# Mutating a nanobody against a rhodanese domain-containing protein

The target is a rhodanese domain-containing protein from Bacteroidota: METKMLISRKGVAYQVEGIAVPEVLDLLREPVNFFDVREPKDYSLAAVDHPSLQNIPILTLLEKLESFDRNQKYLIVDMDGTLAWKAANMLLYNDFRDVHFIAGGMIQWKNSGQPIKGRLADLLSDCHDGSSCGGCSCGCND

The binder starts as this nanobody: QVQLVESGGGLVQVGGSLRLSCVVSGSVFSIILTGWYRQAPGKRREMVADILGTSFEFYAGSVKGRFTISRDNAKKTSYLQMNNVKPEDTGVYYCRLYVSDVYWGQGTQVTVSS

Predicted starting complex, target first:
């Protein structure tokens, strides 16, 4: 179970909460720093297809933390939410004020019918168009 | 090319302490996360502790305050200090390294008995 509240560097209580795709879509109607925090090679294989998305690897984000405006909105994504949660937590700990991540990451984005891009986009769509990959109908076991 | 070897597992009594070690061999560049995960029988493998880069630590809520992750860069070793252990800490503990791909060790069993 997650802790109820975390404490930032300046002593401010915060929570790291993922948001569901309908709320993500609402947030993307306004200016937001939309970061995919994975490494470029994973990003190029499959990523959220949105014009605002930037690939800012999590180590680069950490290294260049002071170059980002703490008062702007941030939306973080990765494959499944786990790295994104860590990135969002790091930002909030460092007193960024308005940070969210996509609950379930790109996988949940895709499963909600939202577009993805990249070299493997069509392959991932085949596994999620009502087919079960657990039974290896997508070629998972040979 | 990259190998992770865990050690330090074994039997420990409730309330006791145990220190797990993970030695990294091979050439490794730009480590993103260094961590420890665990898996109890019939459960999913879960994060116990991670270090982002060299400085930012994360802990599962169930172990915060009891476990400490650390690294010795000269020895290419990461450690998980487990204090005040509880029966629910029983499981196979895996060292994990995230560079560009994920590397796992083979695991070390930790069993907590009353």
């Amino acid at each position: 179970m997650e802790t109820k509240m975390l404490i930032s560097r300046k002593g401010v209580a915060y929570q790291v909460e993922g948001i569901a795709v309908p709320e993500v879509l609402d947030l993307l109607r306004e200016p937001v720093n939309f970061f995919d925090v994975r490494e470029p090679k994973d990003y190029s294989l499959a990523a959220v297809d949105h014009p605002s998305l930037q690939n800012i690897p999590i180590l680069t984000l950490l290294e260049k933390l002071e170059s980002f405006d703490r008062n702007q909105k941030y939306l973080i994504v990765d494959m499944d939410g786990t790295l994104a949660w860590k990135a969002a937590n790091m930002l909030l700990y460092n007193d960024f004020r308005d940070v969210h991540f996509i609950a379930g990451g790109m996988i949940q984005w895709k499963n909600s019918g939202q577009p993805i891009k990249g070299r493997l986009a069509d392959l991932l769509s085949d596994c999620h168009d009502g087919s079960s990959c657990g039974g290896c109908s997508c070629g998972c076991n040979d | 090319q990259v190998q992770l070897v865990e050690s330090g597992g074994g039997l420990v009594q409730v309330g006791g302490s145990l220190r797990l070690s993970c030695v990294v061999s091979g050439s490794v560049f730009s480590i993103i996360l260094t961590g420890w995960y665990r898996q109890a029988p019939g459960k999913r493998r879960e994060m116990v502790a991670d270090i982002l880069g060299t400085s930012f630590e994360f802990y599962a809520g169930s172990v915060k305050g009891r476990f400490t992750i650390s690294r010795d860069n000269a020895k290419k070793t990461s450690y998980l200090q487990m204090n005040n252990v509880k029966p629910e800490d029983t499981g196979v503990y895996y060292c994990r390294l995230y560079v560009s791909d994920v590397y796992w060790g083979q695991g070390t069993q930790v069993t907590v008995s009353s």

Residues are numbered sequentially along each chain, not by an antibody scheme. Every structure and binding effect here is computed rather than measured.

The site is mostly helical, with nonpolar patches and charged side chains. In the nanobody's CDR1, I32 lies against target E39 and L59, and L33 against target K86. In CDR2, D50 forms a salt bridge with that lysine, L52 meets target I58 and L62, F56 covers target M90 and Y93, and F58 rests on target W85, K86 and N89. In CDR3, Y98 touches target L83 and D101 pairs with target K41.

Mutations always refer to the binder, and each variant is built on and compared with the best design so far.

## V28I

Could V28I weaken the interaction with the target? Unlikely; it is predicted to stay similar. Neither valine nor the slightly larger isoleucine makes steady contact with the target from this CDR1 position. The starting design stays in place.

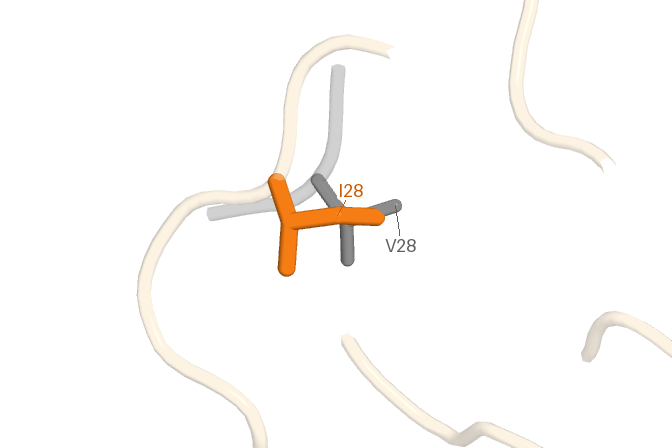
V28I, with no target residue near enough to draw; close-ups show old side chains in gray, new ones in orange and target residues in blue. Each close-up shows one of several predicted models, with close polar atoms joined by dashes; the description keeps to bonds found in a majority of the models.

## L33W and F56W

What do L33W and F56W do to the strength of the complex? They are predicted to weaken it greatly, and the model can no longer place the binder reliably. L33 sits against target K86, and F56 against target M90 and Y93. Tryptophan may be too bulky for either spot, but the two effects cannot be separated. Both mutations are dropped.

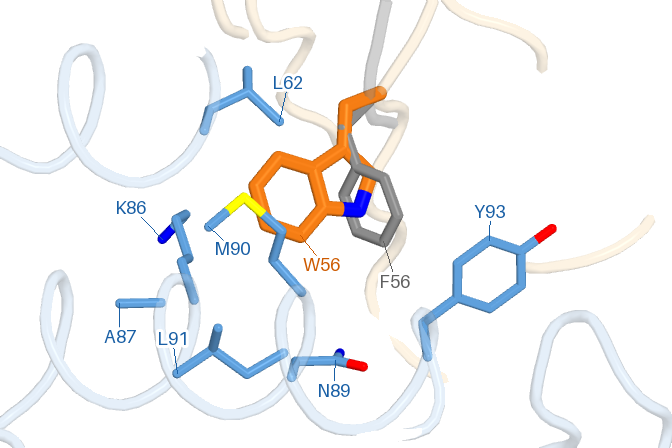
F56W laid onto the earlier pose, with target residues including K86, M90 and Y93.

## V28I and E57L

Is the interaction likely to be reinforced by V28I with E57L? Yes, it is predicted to be reinforced. Neither position touches the target steadily, before or after, but binder L52 gains contact with target M90. Since V28I alone changes little, E57L is the likelier cause, perhaps through a shift in CDR2. Both are carried forward.

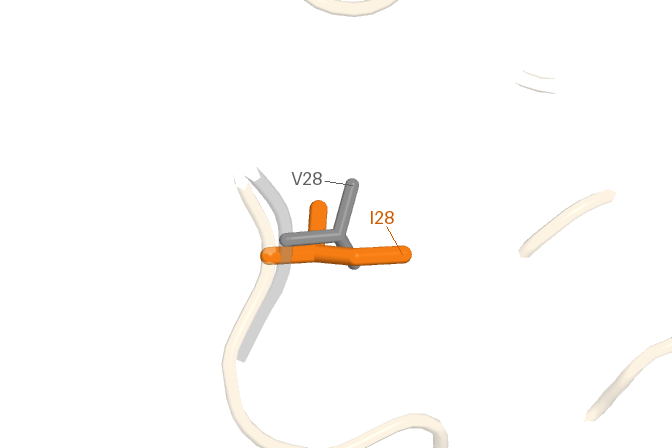
V28I, with no target residue close enough to appear.

## F29G

Which direction does binding move with F29G? Upward, by prediction. Neither the phenylalanine nor the glycine in CDR1 has a steady target partner. Elsewhere, framework Y37 gains a hydrogen bond to target K86, while binder L52 loses target M90. Glycine's flexibility may let the binder settle differently, though the contacts do not establish this. F29G is kept.

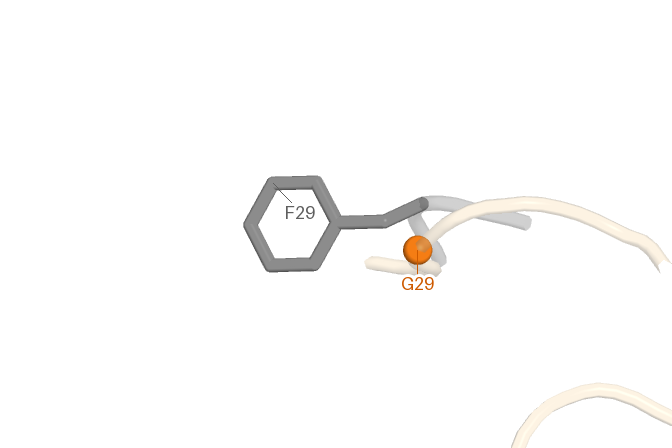
F29G, with no target residue within drawing range.

## F56I and Y98N

What would you expect if F56I and Y98N were applied together? Expect much weaker binding, with no dependable modelled position. F56 covers target M90 and Y93, and Y98 meets target L83. Both mutations remove an aromatic ring from a nonpolar contact, and either could be responsible. Neither is kept.

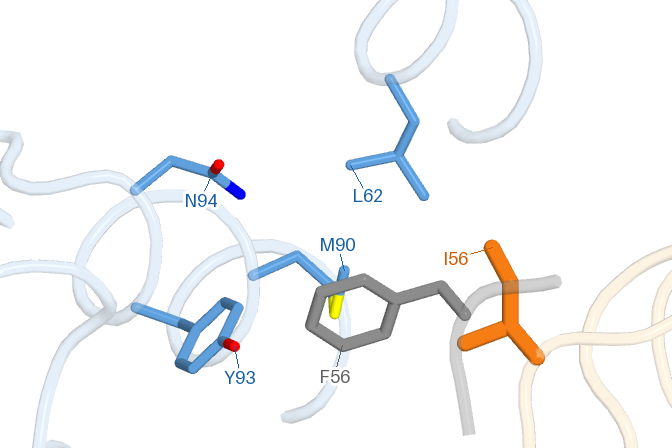
F56I near target L62, M90, Y93 and N94.

## L52A and Y98T

Were the binder to carry L52A and Y98T, how would it fare? Likely far worse than the best design so far, and its placement becomes uncertain. Alanine offers less surface than leucine to target I58 and L62, and threonine has less reach than tyrosine toward target L83. Lost nonpolar contact at either spot is a plausible cause. Both are discarded.

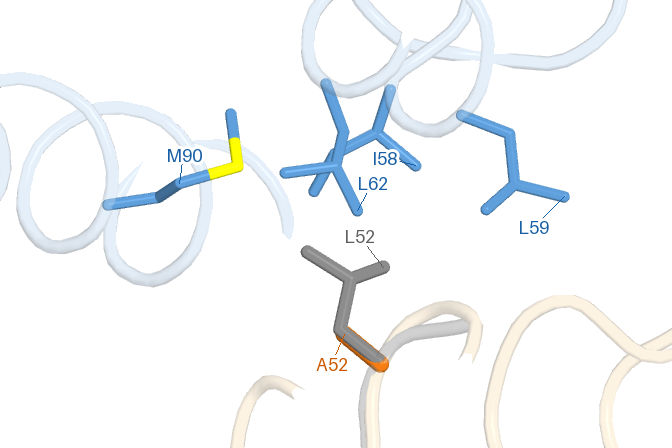
L52A superimposed on the earlier pose, beside target I58, L59, L62 and M90.

## L52Y

Could L52Y weaken the interaction? Yes, it is predicted to weaken it sharply, leaving no trustworthy binding position. Leucine nestles against target I58 and L62, where tyrosine's rigid ring and polar hydroxyl probably fit poorly. The leucine stays.

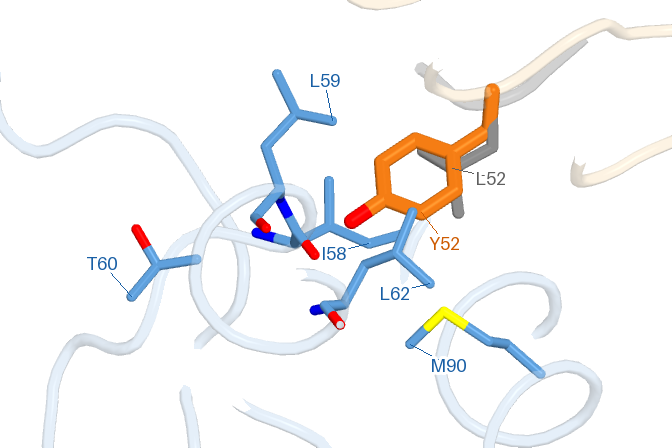
L52Y laid onto the earlier pose, among target I58, L59, T60, L62 and M90.

## D50L and V99R

What do D50L and V99R do to the strength of the complex? Predicted strength falls steeply, and the binder's position is unresolved. Leucine cannot replace the salt bridge from D50 to target K86. V99 only grazes target E39, and although arginine could in principle pair with that glutamate, no such rescue appears. The lost bridge is a reasonable suspect, but it is not tested alone. Both are dropped.

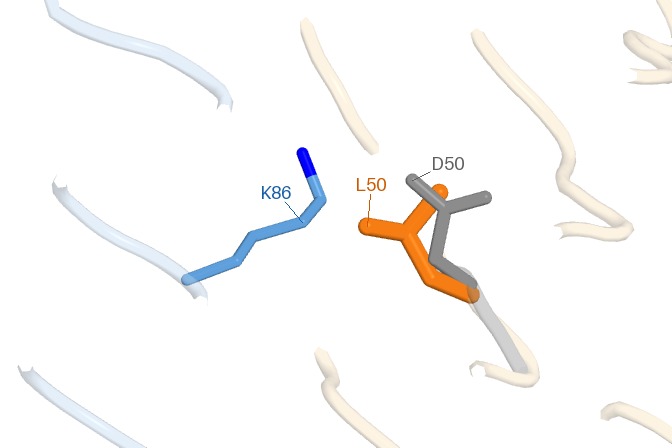
D50L overlaid on the earlier pose, next to target K86.

## L52G

Is the interaction likely to be reinforced by L52G? No, it is predicted to be badly undermined, with no reliable docking. Glycine removes the side chain that meets target I58 and L62. Taken with L52Y, this suggests that the patch needs filling, and by a particular shape. Leucine is retained.

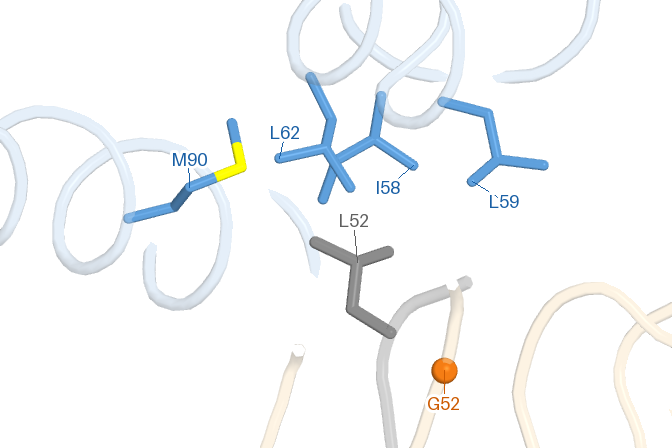
L52G placed on the earlier pose, facing target I58, L59, L62 and M90.

## S30R

Which direction does binding move with S30R? The prediction moves upward. Serine at this CDR1 position has no steady target contact, whereas arginine lies against target L59 and forms a salt bridge with target E63. Its long chain and charged tip appear to suit a nonpolar residue beside an acidic one. S30R is carried forward.

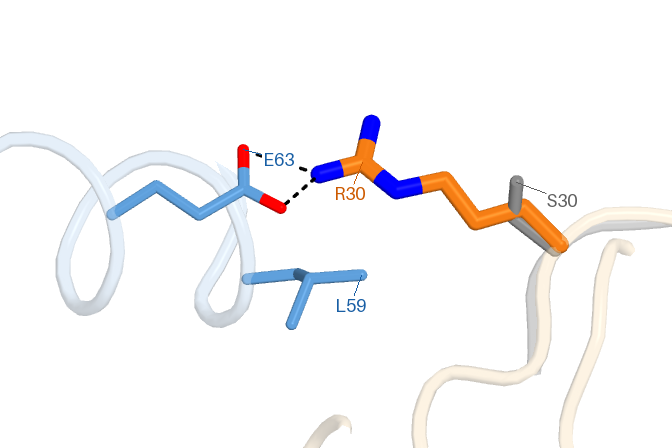
S30R with target L59 and E63.

## L52F and F58S

What would you expect from L52F with F58S? Expect much weaker binding, as the model finds no convincing arrangement. Phenylalanine puts a ring where leucine meets target I58 and L62, while serine removes the ring resting on target W85, K86 and N89. The first change echoes L52Y, but either could do the damage. Neither is kept.

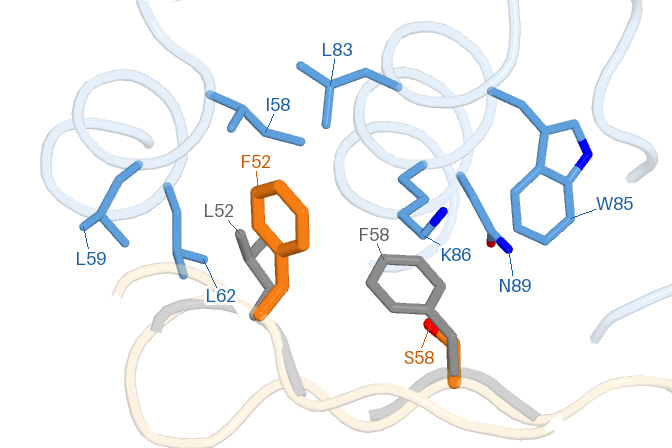
L52F and F58S laid onto the earlier pose, with target residues including I58, L62, W85, K86 and N89.

## I32H and S100W

Were the binder to carry I32H and S100W, how would it fare? Likely far worse than the best design so far, with its location in doubt. Histidine brings a polar ring to where I32 meets target E39 and L59. Tryptophan adds considerable bulk where S100 just brushes target K41. Either might disrupt the fit, and both are dropped.

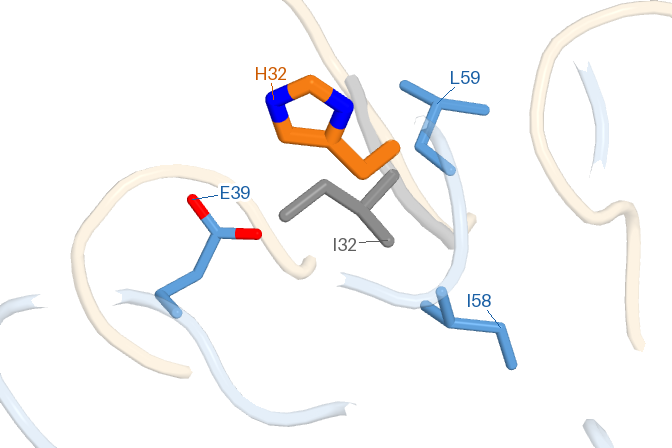
I32H superimposed on the earlier pose, near target E39, I58 and L59.

## F58M and D101R

Could F58M and D101R weaken the interaction? Unlikely; they are predicted to strengthen it. Methionine keeps phenylalanine's contacts with target K86 and N89, while framework M47 takes over target W85. Binder L52 regains target M90, binder F56 adds target N89, and binder D50 lies less snugly against target K86 but keeps its salt bridge.

R101 gives up the aspartate's bridge to target K41 and finds no steady partner, so that bridge seems dispensable here. Flexible methionine may help its neighbors settle, but neither mutation can be credited alone. Both are carried forward.

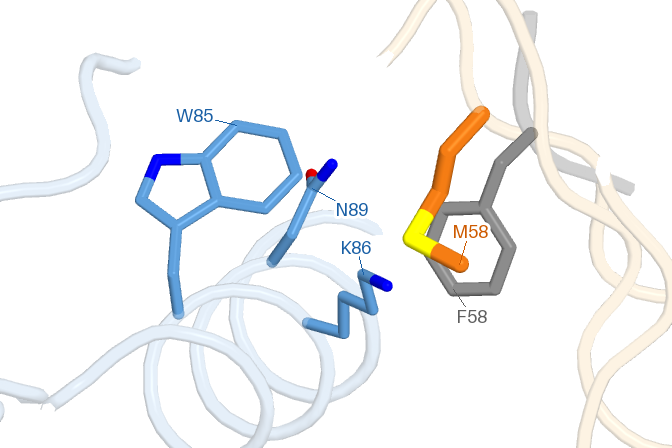
F58M beside target W85, K86 and N89.

## R30V and S100F

What do R30V and S100F do to the strength of the complex? They weaken it greatly in the prediction. Valine loses arginine's salt bridge to target E63 and only skims target L59. The backbone of S100 now donates or accepts a hydrogen bond with target K41, and this disappears with phenylalanine. Both losses may contribute, and neither mutation is kept.

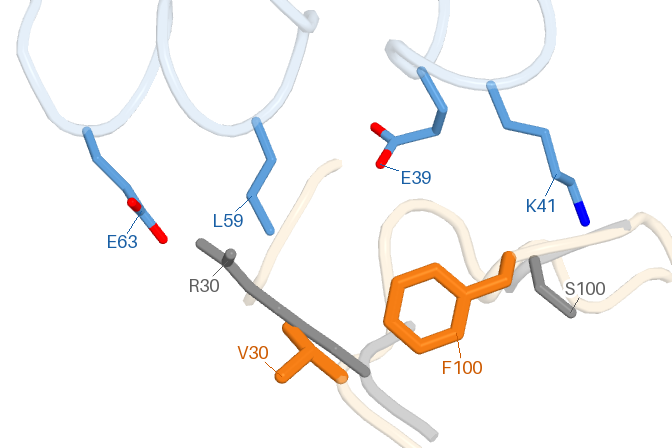
R30V and S100F with target E39, K41, L59 and E63.

## R30N

Is the interaction likely to be reinforced by R30N? No, it is predicted to be severely undermined. Asparagine is shorter and uncharged, and holds neither target L59 nor target E63. This single mutation supports the inference that reach and positive charge matter here. Arginine stays.

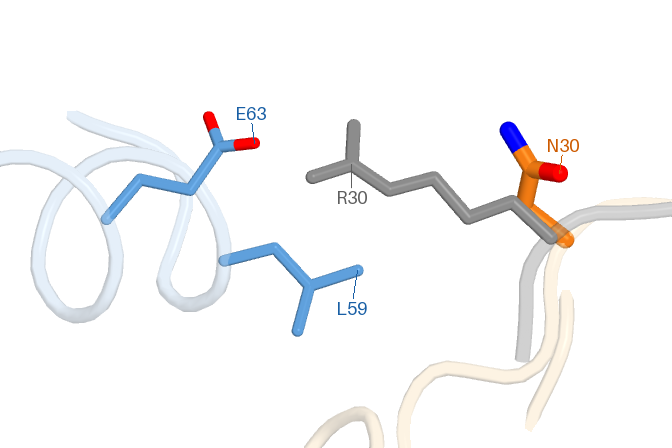
R30N near target L59 and E63.

## I32L

Which direction does binding move with I32L? Far downward, by prediction, and the binder loses its well-defined position. Isoleucine lies against target E39 and L59. Leucine is equally large and nonpolar but branches farther from the backbone, so shape probably matters, either to this contact or to the loop's conformation. Isoleucine stays.

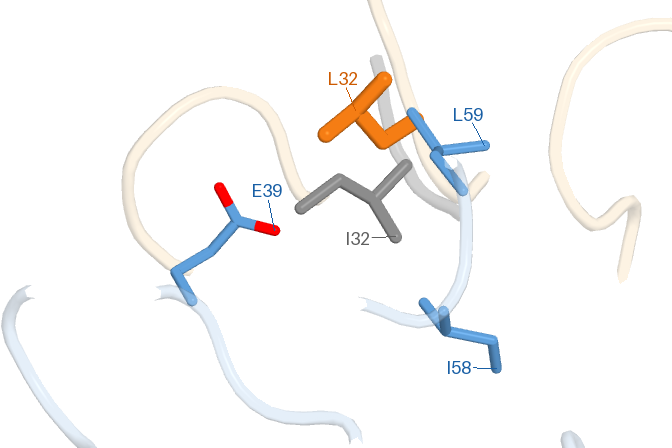
I32L laid onto the earlier pose, beside target E39, I58 and L59.

## R30K and S100V

What would you expect from R30K with S100V? Expect weaker binding, probably. Lysine preserves both the contact with target L59 and the bridge to target E63. Valine, however, loses serine's backbone hydrogen bond and only brushes target K41, and binder I32 slips off target L59. The milder decline than with R30N fits a role for positive charge, but the cost cannot be assigned to either mutation. Both are dropped.

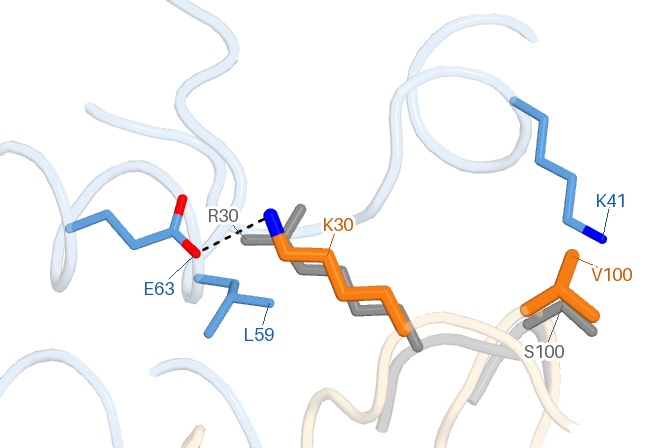
R30K and S100V with target K41, L59 and E63.

## The best design and what the target wants

The best design overall carries V28I, F29G, S30R, E57L, F58M and D101R: QVQLVESGGGLVQVGGSLRLSCVVSGSIGRIILTGWYRQAPGKRREMVADILGTSFLMYAGSVKGRFTISRDNAKKTSYLQMNNVKPEDTGVYYCRLYVSRVYWGQGTQVTVSS

It is predicted to bind far better than the start, and its modelled interface is a confident one.

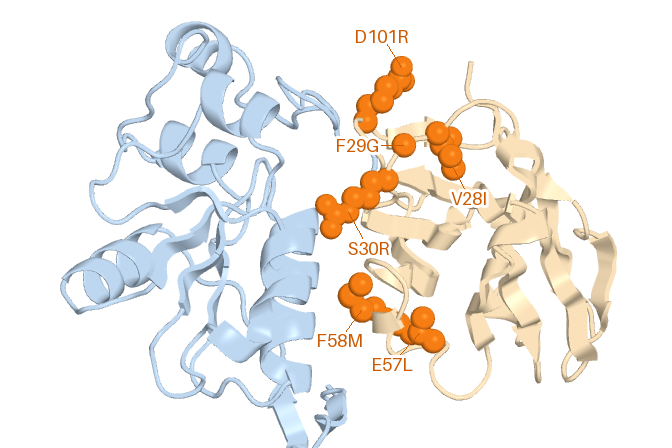
The final complex, with the target pale blue, the binder pale orange and side chains that differ from the start as orange spheres.

The predictions favor closely fitted nonpolar side chains: binder I32 against target E39 and L59, and binder L52 against target I58, L62 and M90. They also support aromatic F56 over target M90 and Y93, aromatic Y98 at target L83, and flexible M58 at target K86 and N89, though these positions change only in paired mutations.

Among polar contacts, they favor a long, positive side chain at binder position 30 for target E63, with arginine the best tried. Target K86 is met by acidic D50, the hydrogen bond from Y37 and nonpolar L33. Binder R96 sits near that like-charged lysine but bridges to target D142. Small S100 makes a backbone hydrogen bond with target K41.

The predictions discourage reshaping binder positions 32 and 52 or putting a short, neutral residue back at 30. Less certainly, they count against removing the charge at 50, shrinking the rings at 56 and 98, or adding bulk at 33, 56 or 100. Positions without direct contact, such as 29 and 57, remain worth exploring.